The starting design was an antibody Fv against nitrogen regulatory protein P-II from Chlorobiales. Nothing was tested at the bench; every structure and every effect on binding came from a model.

The target: MRKQDILQELEETAKKLGFRVRYEKGNFQGGDCRVHEERVLVVNKFLPIEGKITTIARTLGRIGVGNVFVTPQVRKLIDDEVSEKQNA

The starting design: VH: QVQLVQSGAEVKKPGASVKVSCKASGYTFTDSAIHWVRQAPGQGLEWMGYILPRFGFPSYHQNFKDRVTMTRDTSISTAYMELSRLRSDDTAVYYCARSNLSTEDEPGFSIWGQGTTVTVSS VL: DIVMSQSPSSLSASVGDRVTITCKSSQSVYFSKADLQYLAWYQQKPGKSPKLLIYWADELASGVPDRFSGSGSGTDFTLTISSLQPEDFATYYCQQDYDDSTFGQGTKLEIK

Predicted complex (target, then binder):
């Protein structure tokens, strides 16, 4: 999949889970994405596309995607970003 | 200081495979994507794909997807690009380049390896 | 793929000249959700790796002299060198990183 297709699927997955994805500048203490108040994923706008991908995938993995369908490539990405992190 | 150091030049016959290494130093290896870009003699830059190094998630350009494998070994901060079924038109300099996955460093391909010349001849 | 077309393919100029190189993409490289142009410029000298000059279309990379500047949006972009120096004779590439990355064919800048 092209990286724009991956990003779009991640954004759609967030939307199906009841979240809105918003890209903002600002100080992201210790990270590049935060879950804001009522179901908003706030992502650092200055990330490269691949950075947006990894940050959203990690956040969705922590939230859990439940029964929302994702393609095998995107599911692998989400699972890889959540698994025993710090183990790199 | 941040750098990418690649393996040495290779001479191969058509049909063989080549595996080029790219060792990173001076930064946290898993905080950047590693892209592979080649340049045939006298030609421009051709993007081949990238790897997200944390768990080895690769993405390949369509022209290479059935011949290229991109991997990494995080314990030695090294990325690899393997190209199989080599042809004479695969003769090129192969570069690795870092693309930052965070905002800690500037965006773009800010750091490049020195290049690895691969010559494919019969 | 997003095709990147540079103009001209080659250019002869003298030290002190002002030079412009254009780059046109086959589709927009503007990520509107973040208000960023995913367009970069690189310099490459013979036998050397490319060097990043400009990112986000108009931001100067660290250590790059301010005689280099970038402009443009969407599909049309320009690299400008305001007063050529001897070390600026090289090949220049634009690159989009909005989607799977592609490079322009290059513009060779030669001394006249």
């Amino acid at each position: 999949m092209r990286k724009q297709d991956i990003l779009q699927e991640l954004e759609e997955t967030a939307k199906k889970l009841g979240f809105r994805v918003r890209y903002e500048k600002g100080n992201f203490q210790g990270g590049d994405c935060r879950v804001h108040e009522e179901r908003v994923l706030v992502v650092n706008k200055f990330l490269p596309i691949e950075g947006k991908i990894t940050t959203i995938a990690r956040t969705l993995g922590r939230i859990g995607v439940g029964n929302v369908f994702v393609t095998p490539q995107v599911r692998k990405l989400i699972d890889d970003e959540v698994s025993e992190k710090q183990n790199a | 200081q941040v750098q990418l150091v690649q393996s040495g030049a290779e001479v191969k016959k058509p049909g063989a495979s080549v595996k080029v290494s790219c060792k990173a130093s001076g930064y946290t290896f898993t905080d950047s994507a590693i892209h592979w870009v080649r340049q045939a003699p006298g030609q421009g830059l051709e993007w081949m794909g990238y790897i997200l190094p944390r768990f080895g998630f690769p993405s390949y350009h369509q022209n290479f997807k059935d011949r290229v494998t991109m991997t990494r070994d995080t314990s030695i901060s090294t990325a690899y690009m393997e190209l199989s079924r080599l042809r004479s038109d695969d003769t090129a300099v192969y570069y690795c380049a870092r693309s930052n996955l965070s905002t800690e460093d500037e965006p773009g391909f800010s750091i490049w390896g020195q290049g690895t010349t691969v010559t494919v001849s019969s | 793929d997003i095709v990147m077309s540079q103009s001209p393919s080659s250019l002869s100029a003298s030290v002190g000249d002002r030079v412009t190189i254009t780059c046109k993409s086959s589709q927009s490289v503007y990520f509107s959700k973040a208000d960023l142009q995913y367009l970069a410029w690189y310099q490459q000298k013979p036998g050397k790796s490319p060097k990043l000059l400009i990112y986000w279309a108009d931001e100067l990379a660290s250590g790059v002299p301010d005689r280099f500047s970038g402009s443009g949006s969407g599909t049309d972009f320009t690299l400008t060198i305001s007063s050529l120096q001897p070390e600026d004779f090289a090949t220049y590439y634009c690159q989009q990183d909005y989607d799977d990355s592609t490079f322009g064919q290059g513009t060779k800048l030669e001394i006249k």

Numbering runs sequentially along each chain. Antibody residues are labelled heavy or light, and the rest belong to the target.

The light chain's CDR-L3 lay along Arg2, Lys3 and Gln4, while CDR-L1 covered Tyr23 and the stretch from Lys45 to Lys52. Heavy His35, heavy Tyr50 and heavy Leu101 gathered around Glu50, and CDR-H2 reached the target's C-terminal helix. Each mutant was built on the best design so far, the baseline.

## Mutant 1: heavy 30

The first mutation was heavy Thr30 to Leu, at a CDR-H1 position without lasting target contact. Predicted affinity was essentially unchanged, and the baseline stayed. Leucine found no steady partner either.

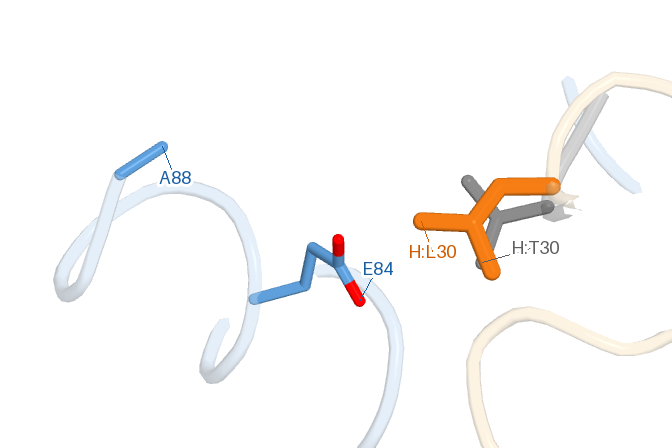
Heavy Thr30 to Leu near Glu84 and Ala88, with the old side chain gray, the new one orange and the target blue. These views use one predicted model apiece and draw its polar contacts as dashes; the text goes by what most predictions agree on, which may be fewer bonds.

## Mutant 2: heavy 54

Heavy Arg54 to Asp reversed a positive charge that sat close to Arg58. The modelled interaction got stronger, and this became the baseline. Aspartate only grazed Glu84, but heavy Phe55 gained contact with Thr54 and Leu77, and heavy Leu101 with Thr54. The added packing, relief of repulsion, or both may have helped.

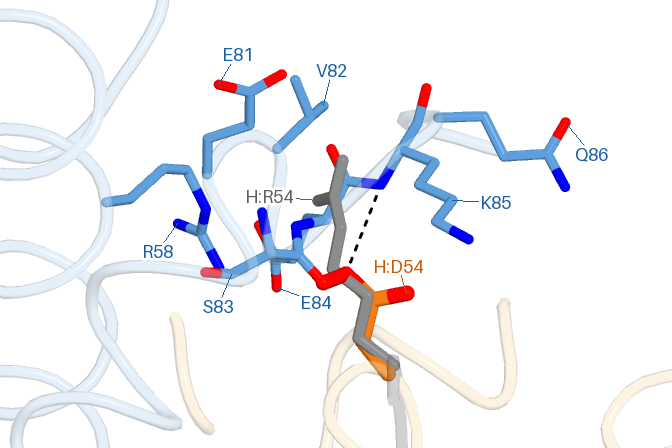
Heavy Arg54 to Asp, with Arg58, Glu81 and Glu84.

## Mutant 3: heavy 101 and light 98

Heavy Leu101 to Ile came with light Tyr98 to Glu. The leucine lay against Glu50, Gly51 and Thr54; the tyrosine rested on Gln4 and hydrogen-bonded to it through its own backbone. The pair was expected to reduce affinity sharply and was dropped. No reliable pose emerged, so the cause could have been isoleucine's branching, the lost ring or the added charge.

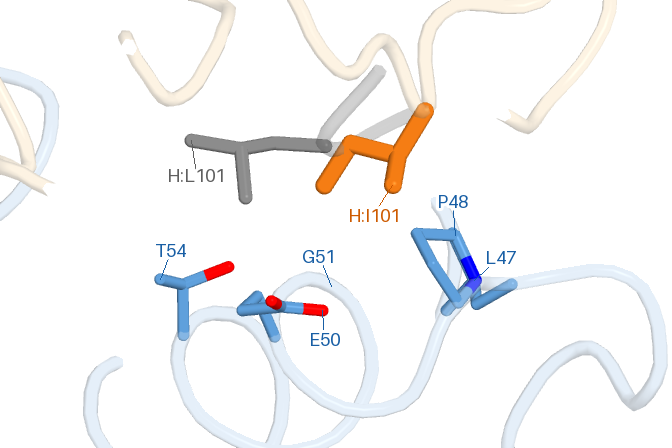
Heavy Leu101 to Ile, overlaid on the baseline pose beside Glu50, Gly51 and Thr54.

## Mutant 4: heavy 57 and light 36

Next were heavy Phe57 to Leu and light Leu36 to Phe. The former position touched Ile6, Gln73 and Leu77, the latter Lys45 and Phe46. The modelled interaction weakened, and neither was kept. Light Phe36 retained its partners, whereas heavy Leu57 reached only Leu77. That suggested the smaller side chain underfilled its patch, though the mutations were not separated.

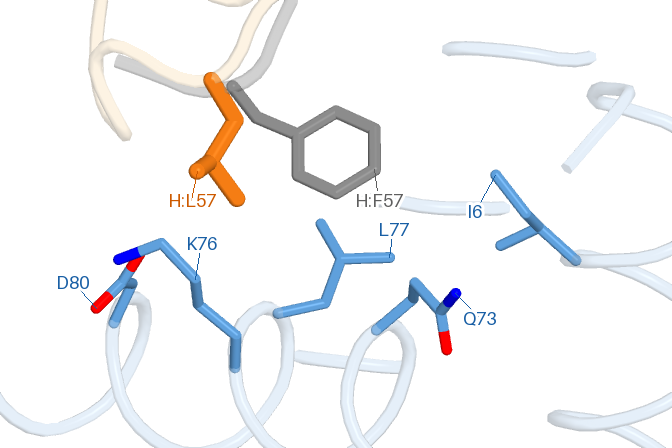
Heavy Phe57 to Leu, with Ile6, Gln73 and Leu77.

## Mutant 5: heavy 101

Heavy Leu101 to Asn put a polar amide where leucine met Glu50, Gly51 and Thr54. Expected affinity hardly moved, so the baseline stood. Asparagine only brushed Gln29, Leu47 and Pro48. New packing of heavy Ala33 on Glu50 and heavy Phe55 on Glu81 may have compensated.

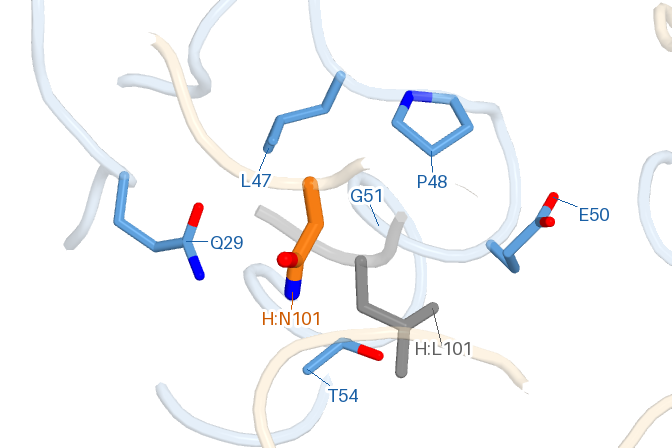
Heavy Leu101 to Asn among Gln29, Leu47, Pro48 and Glu50.

## Mutant 6: heavy 28 and 103

Heavy Thr28 to Met, at a position with no steady partner, accompanied heavy Thr103 to Asn. Heavy Thr103 hydrogen-bonded to Asp32 and Asn44 and leaned on Asn44, Phe46 and Leu47. The modelled interaction stayed about level, and both were left behind. Heavy Asn103 kept only the Asn44 packing, while heavy Ser99 gained a hydrogen bond to Glu50. The threonine's bonds thus seemed dispensable.

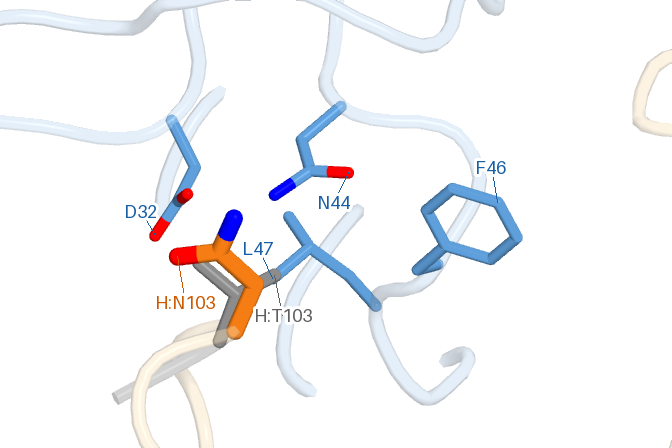
Heavy Thr103 to Asn, with Asp32, Asn44, Phe46 and Leu47.

## Mutant 7: heavy 54 and 102

The reversion heavy Asp54 to Arg was paired with heavy Ser102 to Ala. The aspartate had skimmed Glu84, and the serine Asp32 and Leu47. Little change in affinity was predicted, and the baseline held. Alanine sat much as serine had, and arginine again approached Arg58. The contacts did not clearly explain why the reversion cost so little, a caution against reading mutant 2 as charge alone.

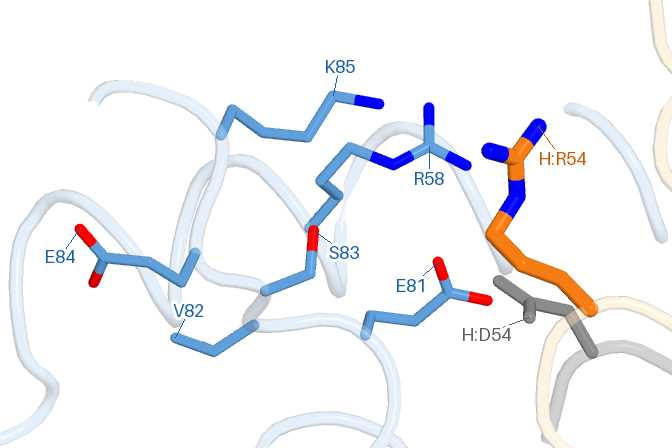
Heavy Asp54 to Arg near Arg58 and Glu84.

## Mutant 8: heavy 102

Heavy Ser102 to Trp greatly enlarged that side chain at the edge of Asp32 and Leu47. The modelled interaction was about as strong as before, so serine stayed. Tryptophan lay against Gln29, Thr54 and Arg58, with a backbone hydrogen bond to Gln29. However, heavy Leu52 and heavy Leu101 both lost Thr54, so it probably just traded contacts.

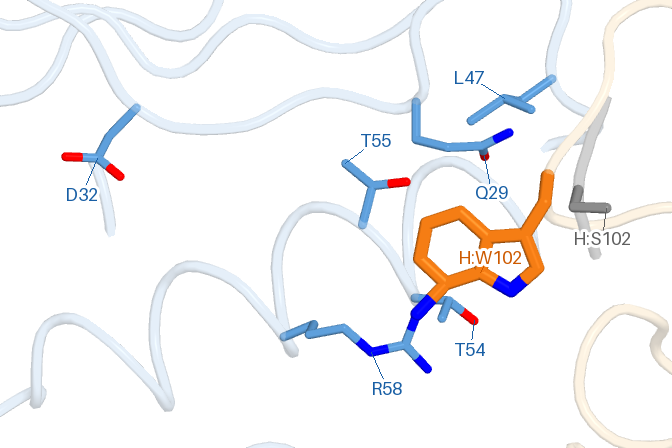
Heavy Ser102 to Trp, with Gln29, Thr54 and Arg58.

## Mutant 9: heavy 52

Heavy Leu52 to Tyr changed a CDR-H2 residue resting on Thr54. It was expected to reduce affinity greatly and was discarded. The complex could not be placed with confidence; perhaps the long, rigid ring lacked room.

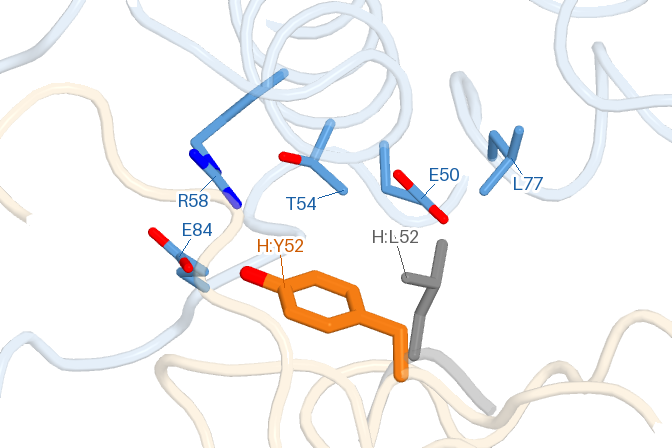
Heavy Leu52 to Tyr, laid onto the baseline pose near Glu50, Thr54 and Arg58.

## Mutant 10: heavy 101 and light 98

Heavy Leu101 to Tyr and light Tyr98 to Trp enlarged the residues facing the Glu50 region and Gln4, respectively. The modelled interaction became far weaker, and the baseline remained. With no trustworthy pose to inspect, crowding at either site was only a guess.

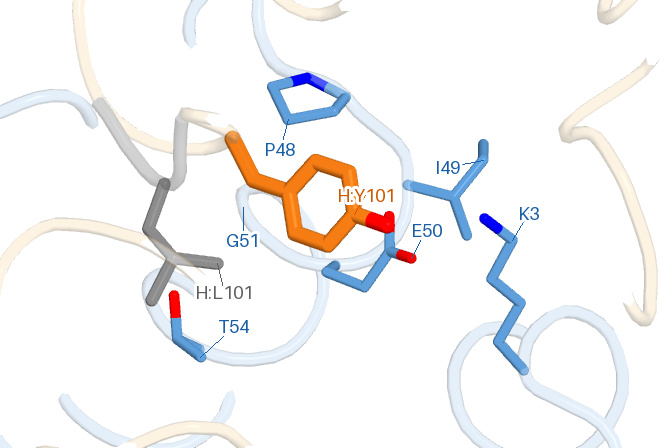
Heavy Leu101 to Tyr, superimposed on the baseline pose by Glu50, Gly51 and Thr54.

## Mutant 11: heavy 103 and light 98

Heavy Thr103 to Pro and light Tyr98 to Phe each removed a hydroxyl. The threonine had bonded to Asp32 and Asn44, and the tyrosine had covered Gln4. Together they were expected to enhance affinity, and both entered the baseline. Proline nestled against Asn44 and Leu47, phenylalanine kept the packing and backbone bond to Gln4, and heavy Ser99 bonded to Glu50. Neither hydroxyl seemed necessary. Proline may have stiffened CDR-H3, but the credit belonged to the pair.

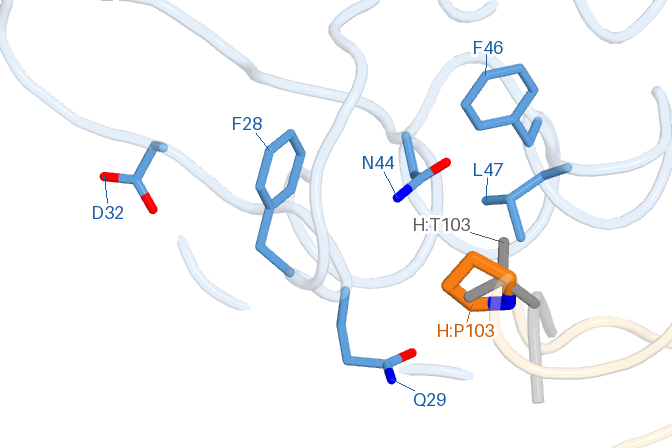
Heavy Thr103 to Pro beside Asp32, Asn44 and Leu47.

## Mutant 12: heavy 33 and 103

Heavy Ala33 to Lys came with heavy Pro103 to Met. The alanine just reached Glu50, while the proline met Asn44 and Leu47. Predicted affinity fell steeply, and both were rejected. No dependable pose was found. Lysine may have been too large despite its complementary charge, or the loop may have loosened without proline.

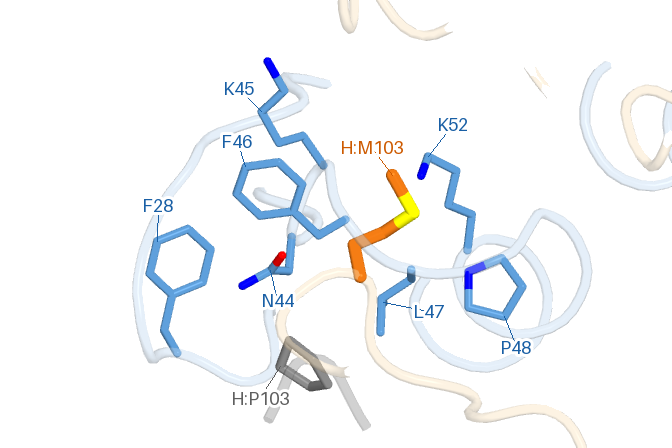
Heavy Pro103 to Met, overlaid on the baseline pose with Asn44, Phe46 and Leu47.

## Mutant 13: heavy 102 and light 99

Heavy Ser102 to Ala, at the fringe of Leu47, joined light Asp99 to Glu. The aspartate formed a salt bridge with Arg2, packed against Arg2 and Gln4, and hydrogen-bonded to the backbone of Lys3 and Gln4. The modelled interaction got weaker, so the baseline stood. Alanine remained peripheral; glutamate kept the packing and the Gln4 bond but lost the salt bridge and the Lys3 bonds. Its extra methylene probably misplaced the carboxylate.

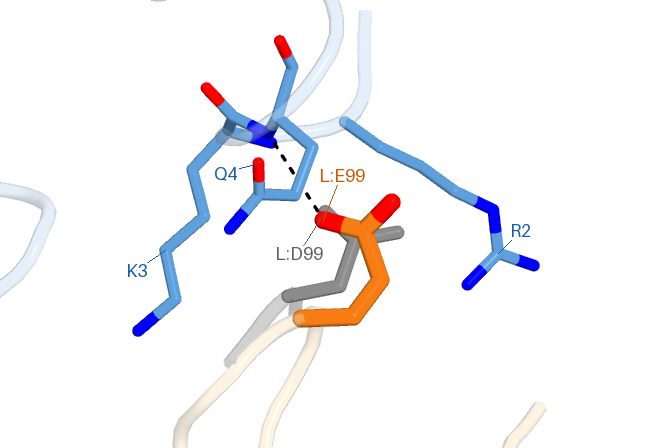
Light Asp99 to Glu, with Arg2, Lys3 and Gln4.

## Mutant 14: light 99

Light Asp99 to Trp changed only that partner of Arg2, Lys3 and Gln4. A large reduction in affinity was expected, and aspartate stayed. The pose was uncertain, but a bulky, uncharged ring presumably could not stand in for the carboxylate.

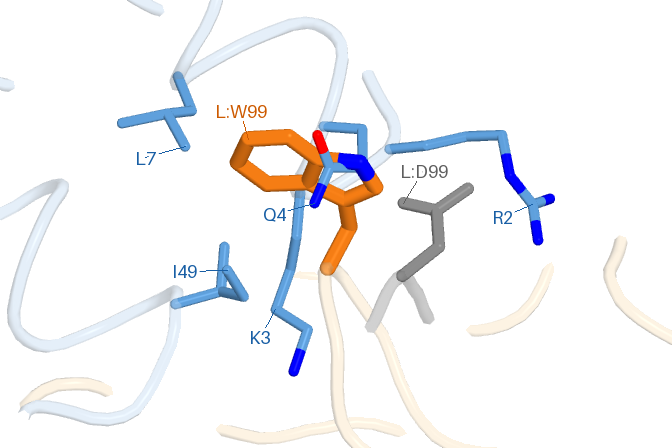
Light Asp99 to Trp, laid onto the baseline pose beside Arg2, Lys3 and Gln4.

## Mutant 15: light 56 and 99

Light Trp56 to Tyr altered the ring against Phe46, and light Asp99 to Ala trimmed the acid holding Arg2, Lys3 and Gln4. The modelled interaction weakened greatly, and neither was retained. Tyrosine still met Phe46 and added hydrogen bonds to the backbone of Phe46 and Leu47, but alanine scarcely reached Lys3 and Gln4. Given the other mutants at light 99, the missing aspartate was the likelier cause.

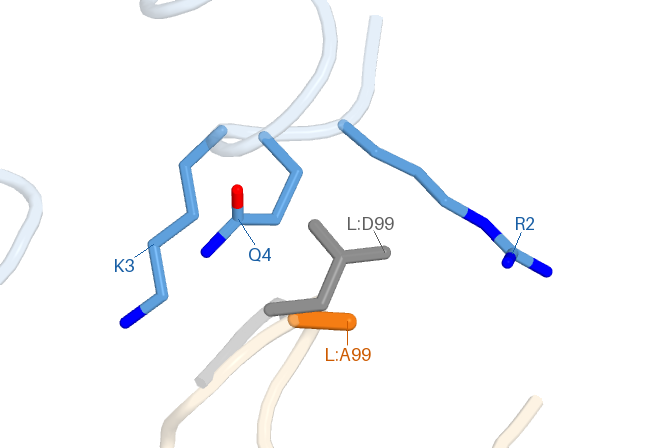
Light Asp99 to Ala near Arg2, Lys3 and Gln4.

## Mutant 16: heavy 99

Heavy Ser99 to Ala removed a hydroxyl bonded to Glu50. Expected affinity was much the same, and serine was kept. Alanine made only glancing contact with Glu50, whose bond to heavy His35 may have sufficed.

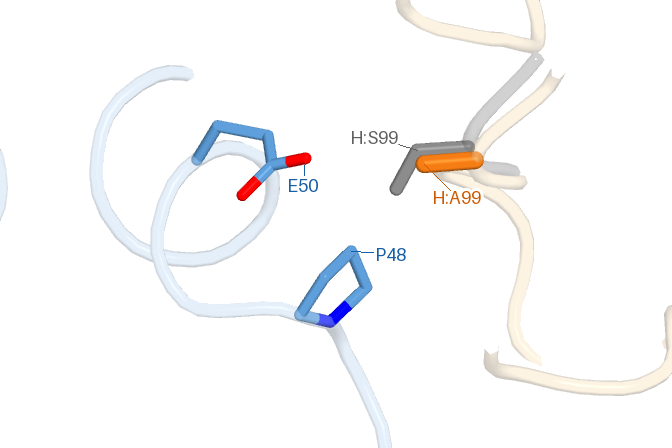
Heavy Ser99 to Ala, with Pro48 and Glu50.

## Mutant 17: light 38

Light Tyr38 to Asp replaced a residue that lay on Pro48 and Ile49 and hydrogen-bonded to Lys52 and the Leu47 backbone. This was expected to reduce affinity severely and was dropped. Aspartate held no steady contact, and light Phe31 also lost Ile49. The acid was probably too short to reach Lys52 or fill the ring's space.

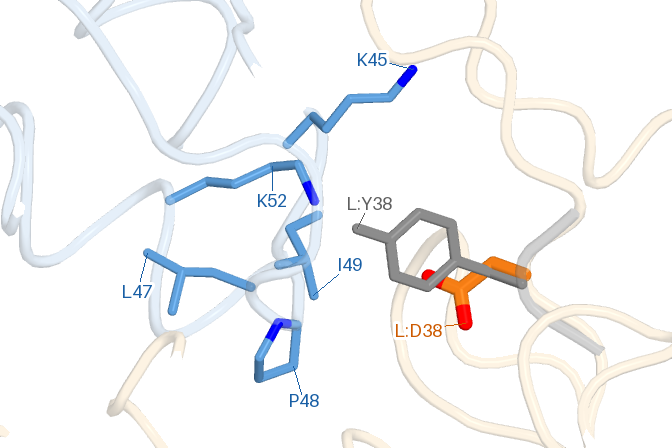
Light Tyr38 to Asp among Leu47, Pro48, Ile49 and Lys52.

## Mutant 18: heavy 55 and light 34

Heavy Phe55 to Ile was combined with light Ala34 to Asp. The phenylalanine now rested on Asp80 and Glu81; the alanine met Lys45 through packing and a backbone hydrogen bond. The modelled interaction grew stronger, and both were kept. Isoleucine added Glu84 to its partners, while aspartate added Tyr23 and a salt bridge to Lys52, although light Tyr38 lost Leu47 and Pro48. An acid between target lysines plausibly helped, but neither mutation was tried alone.

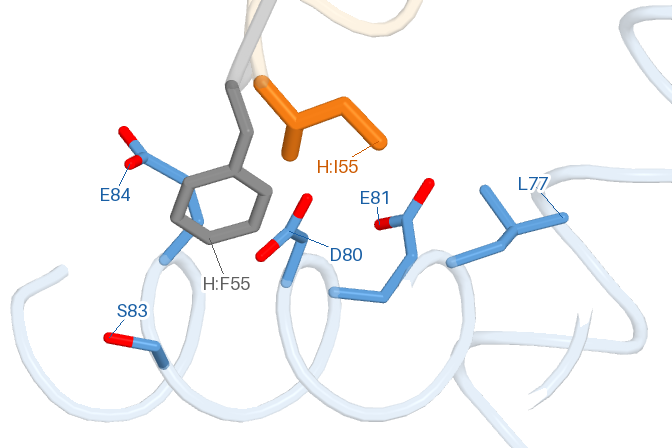
Heavy Phe55 to Ile, with Asp80, Glu81 and Glu84.

## The final design and what the predictions favored

Mutant 18 was the best overall, with a modelled interaction far stronger than the starting design's. It carried heavy Arg54 to Asp, heavy Phe55 to Ile, heavy Thr103 to Pro, light Ala34 to Asp and light Tyr98 to Phe.

Its sequence: VH: QVQLVQSGAEVKKPGASVKVSCKASGYTFTDSAIHWVRQAPGQGLEWMGYILPDIGFPSYHQNFKDRVTMTRDTSISTAYMELSRLRSDDTAVYYCARSNLSPEDEPGFSIWGQGTTVTVSS VL: DIVMSQSPSSLSASVGDRVTITCKSSQSVYFSKDDLQYLAWYQQKPGKSPKLLIYWADELASGVPDRFSGSGSGTDFTLTISSLQPEDFATYYCQQDFDDSTFGQGTKLEIK

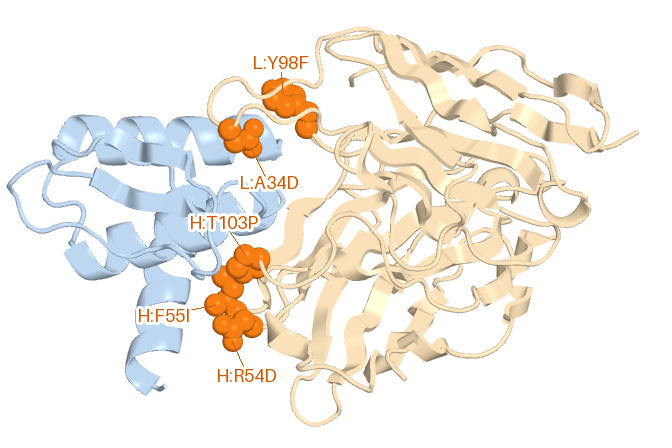
The final complex, with the target pale blue, the antibody pale orange and the changed side chains as orange spheres.

The predictions most clearly favored aspartate at light 99, fitted to Arg2 and the adjoining backbone, and tyrosine at light 38, reaching Ile49 and Lys52. Paired mutations gave less direct support to phenylalanine at heavy 57 and light 98, proline at heavy 103, isoleucine at heavy 55 and an acid at light 34. Aspartate was preferred at heavy 54, though not consistently. Heavy 28, 30, 99 and 102 tolerated the changes tried without benefiting from them.

The changes to avoid were a large ring at heavy 52, a short acid at light 38, and replacing light Asp99, probably even with glutamate. Lysine at heavy 33, methionine at heavy 103, isoleucine or tyrosine at heavy 101, and glutamate or tryptophan at light 98 were also suspect, though tried only in pairs. Overall, the predictions favored precisely placed acids opposite the target's basic residues, rings on its hydrophobic patches, and no added bulk around Glu50.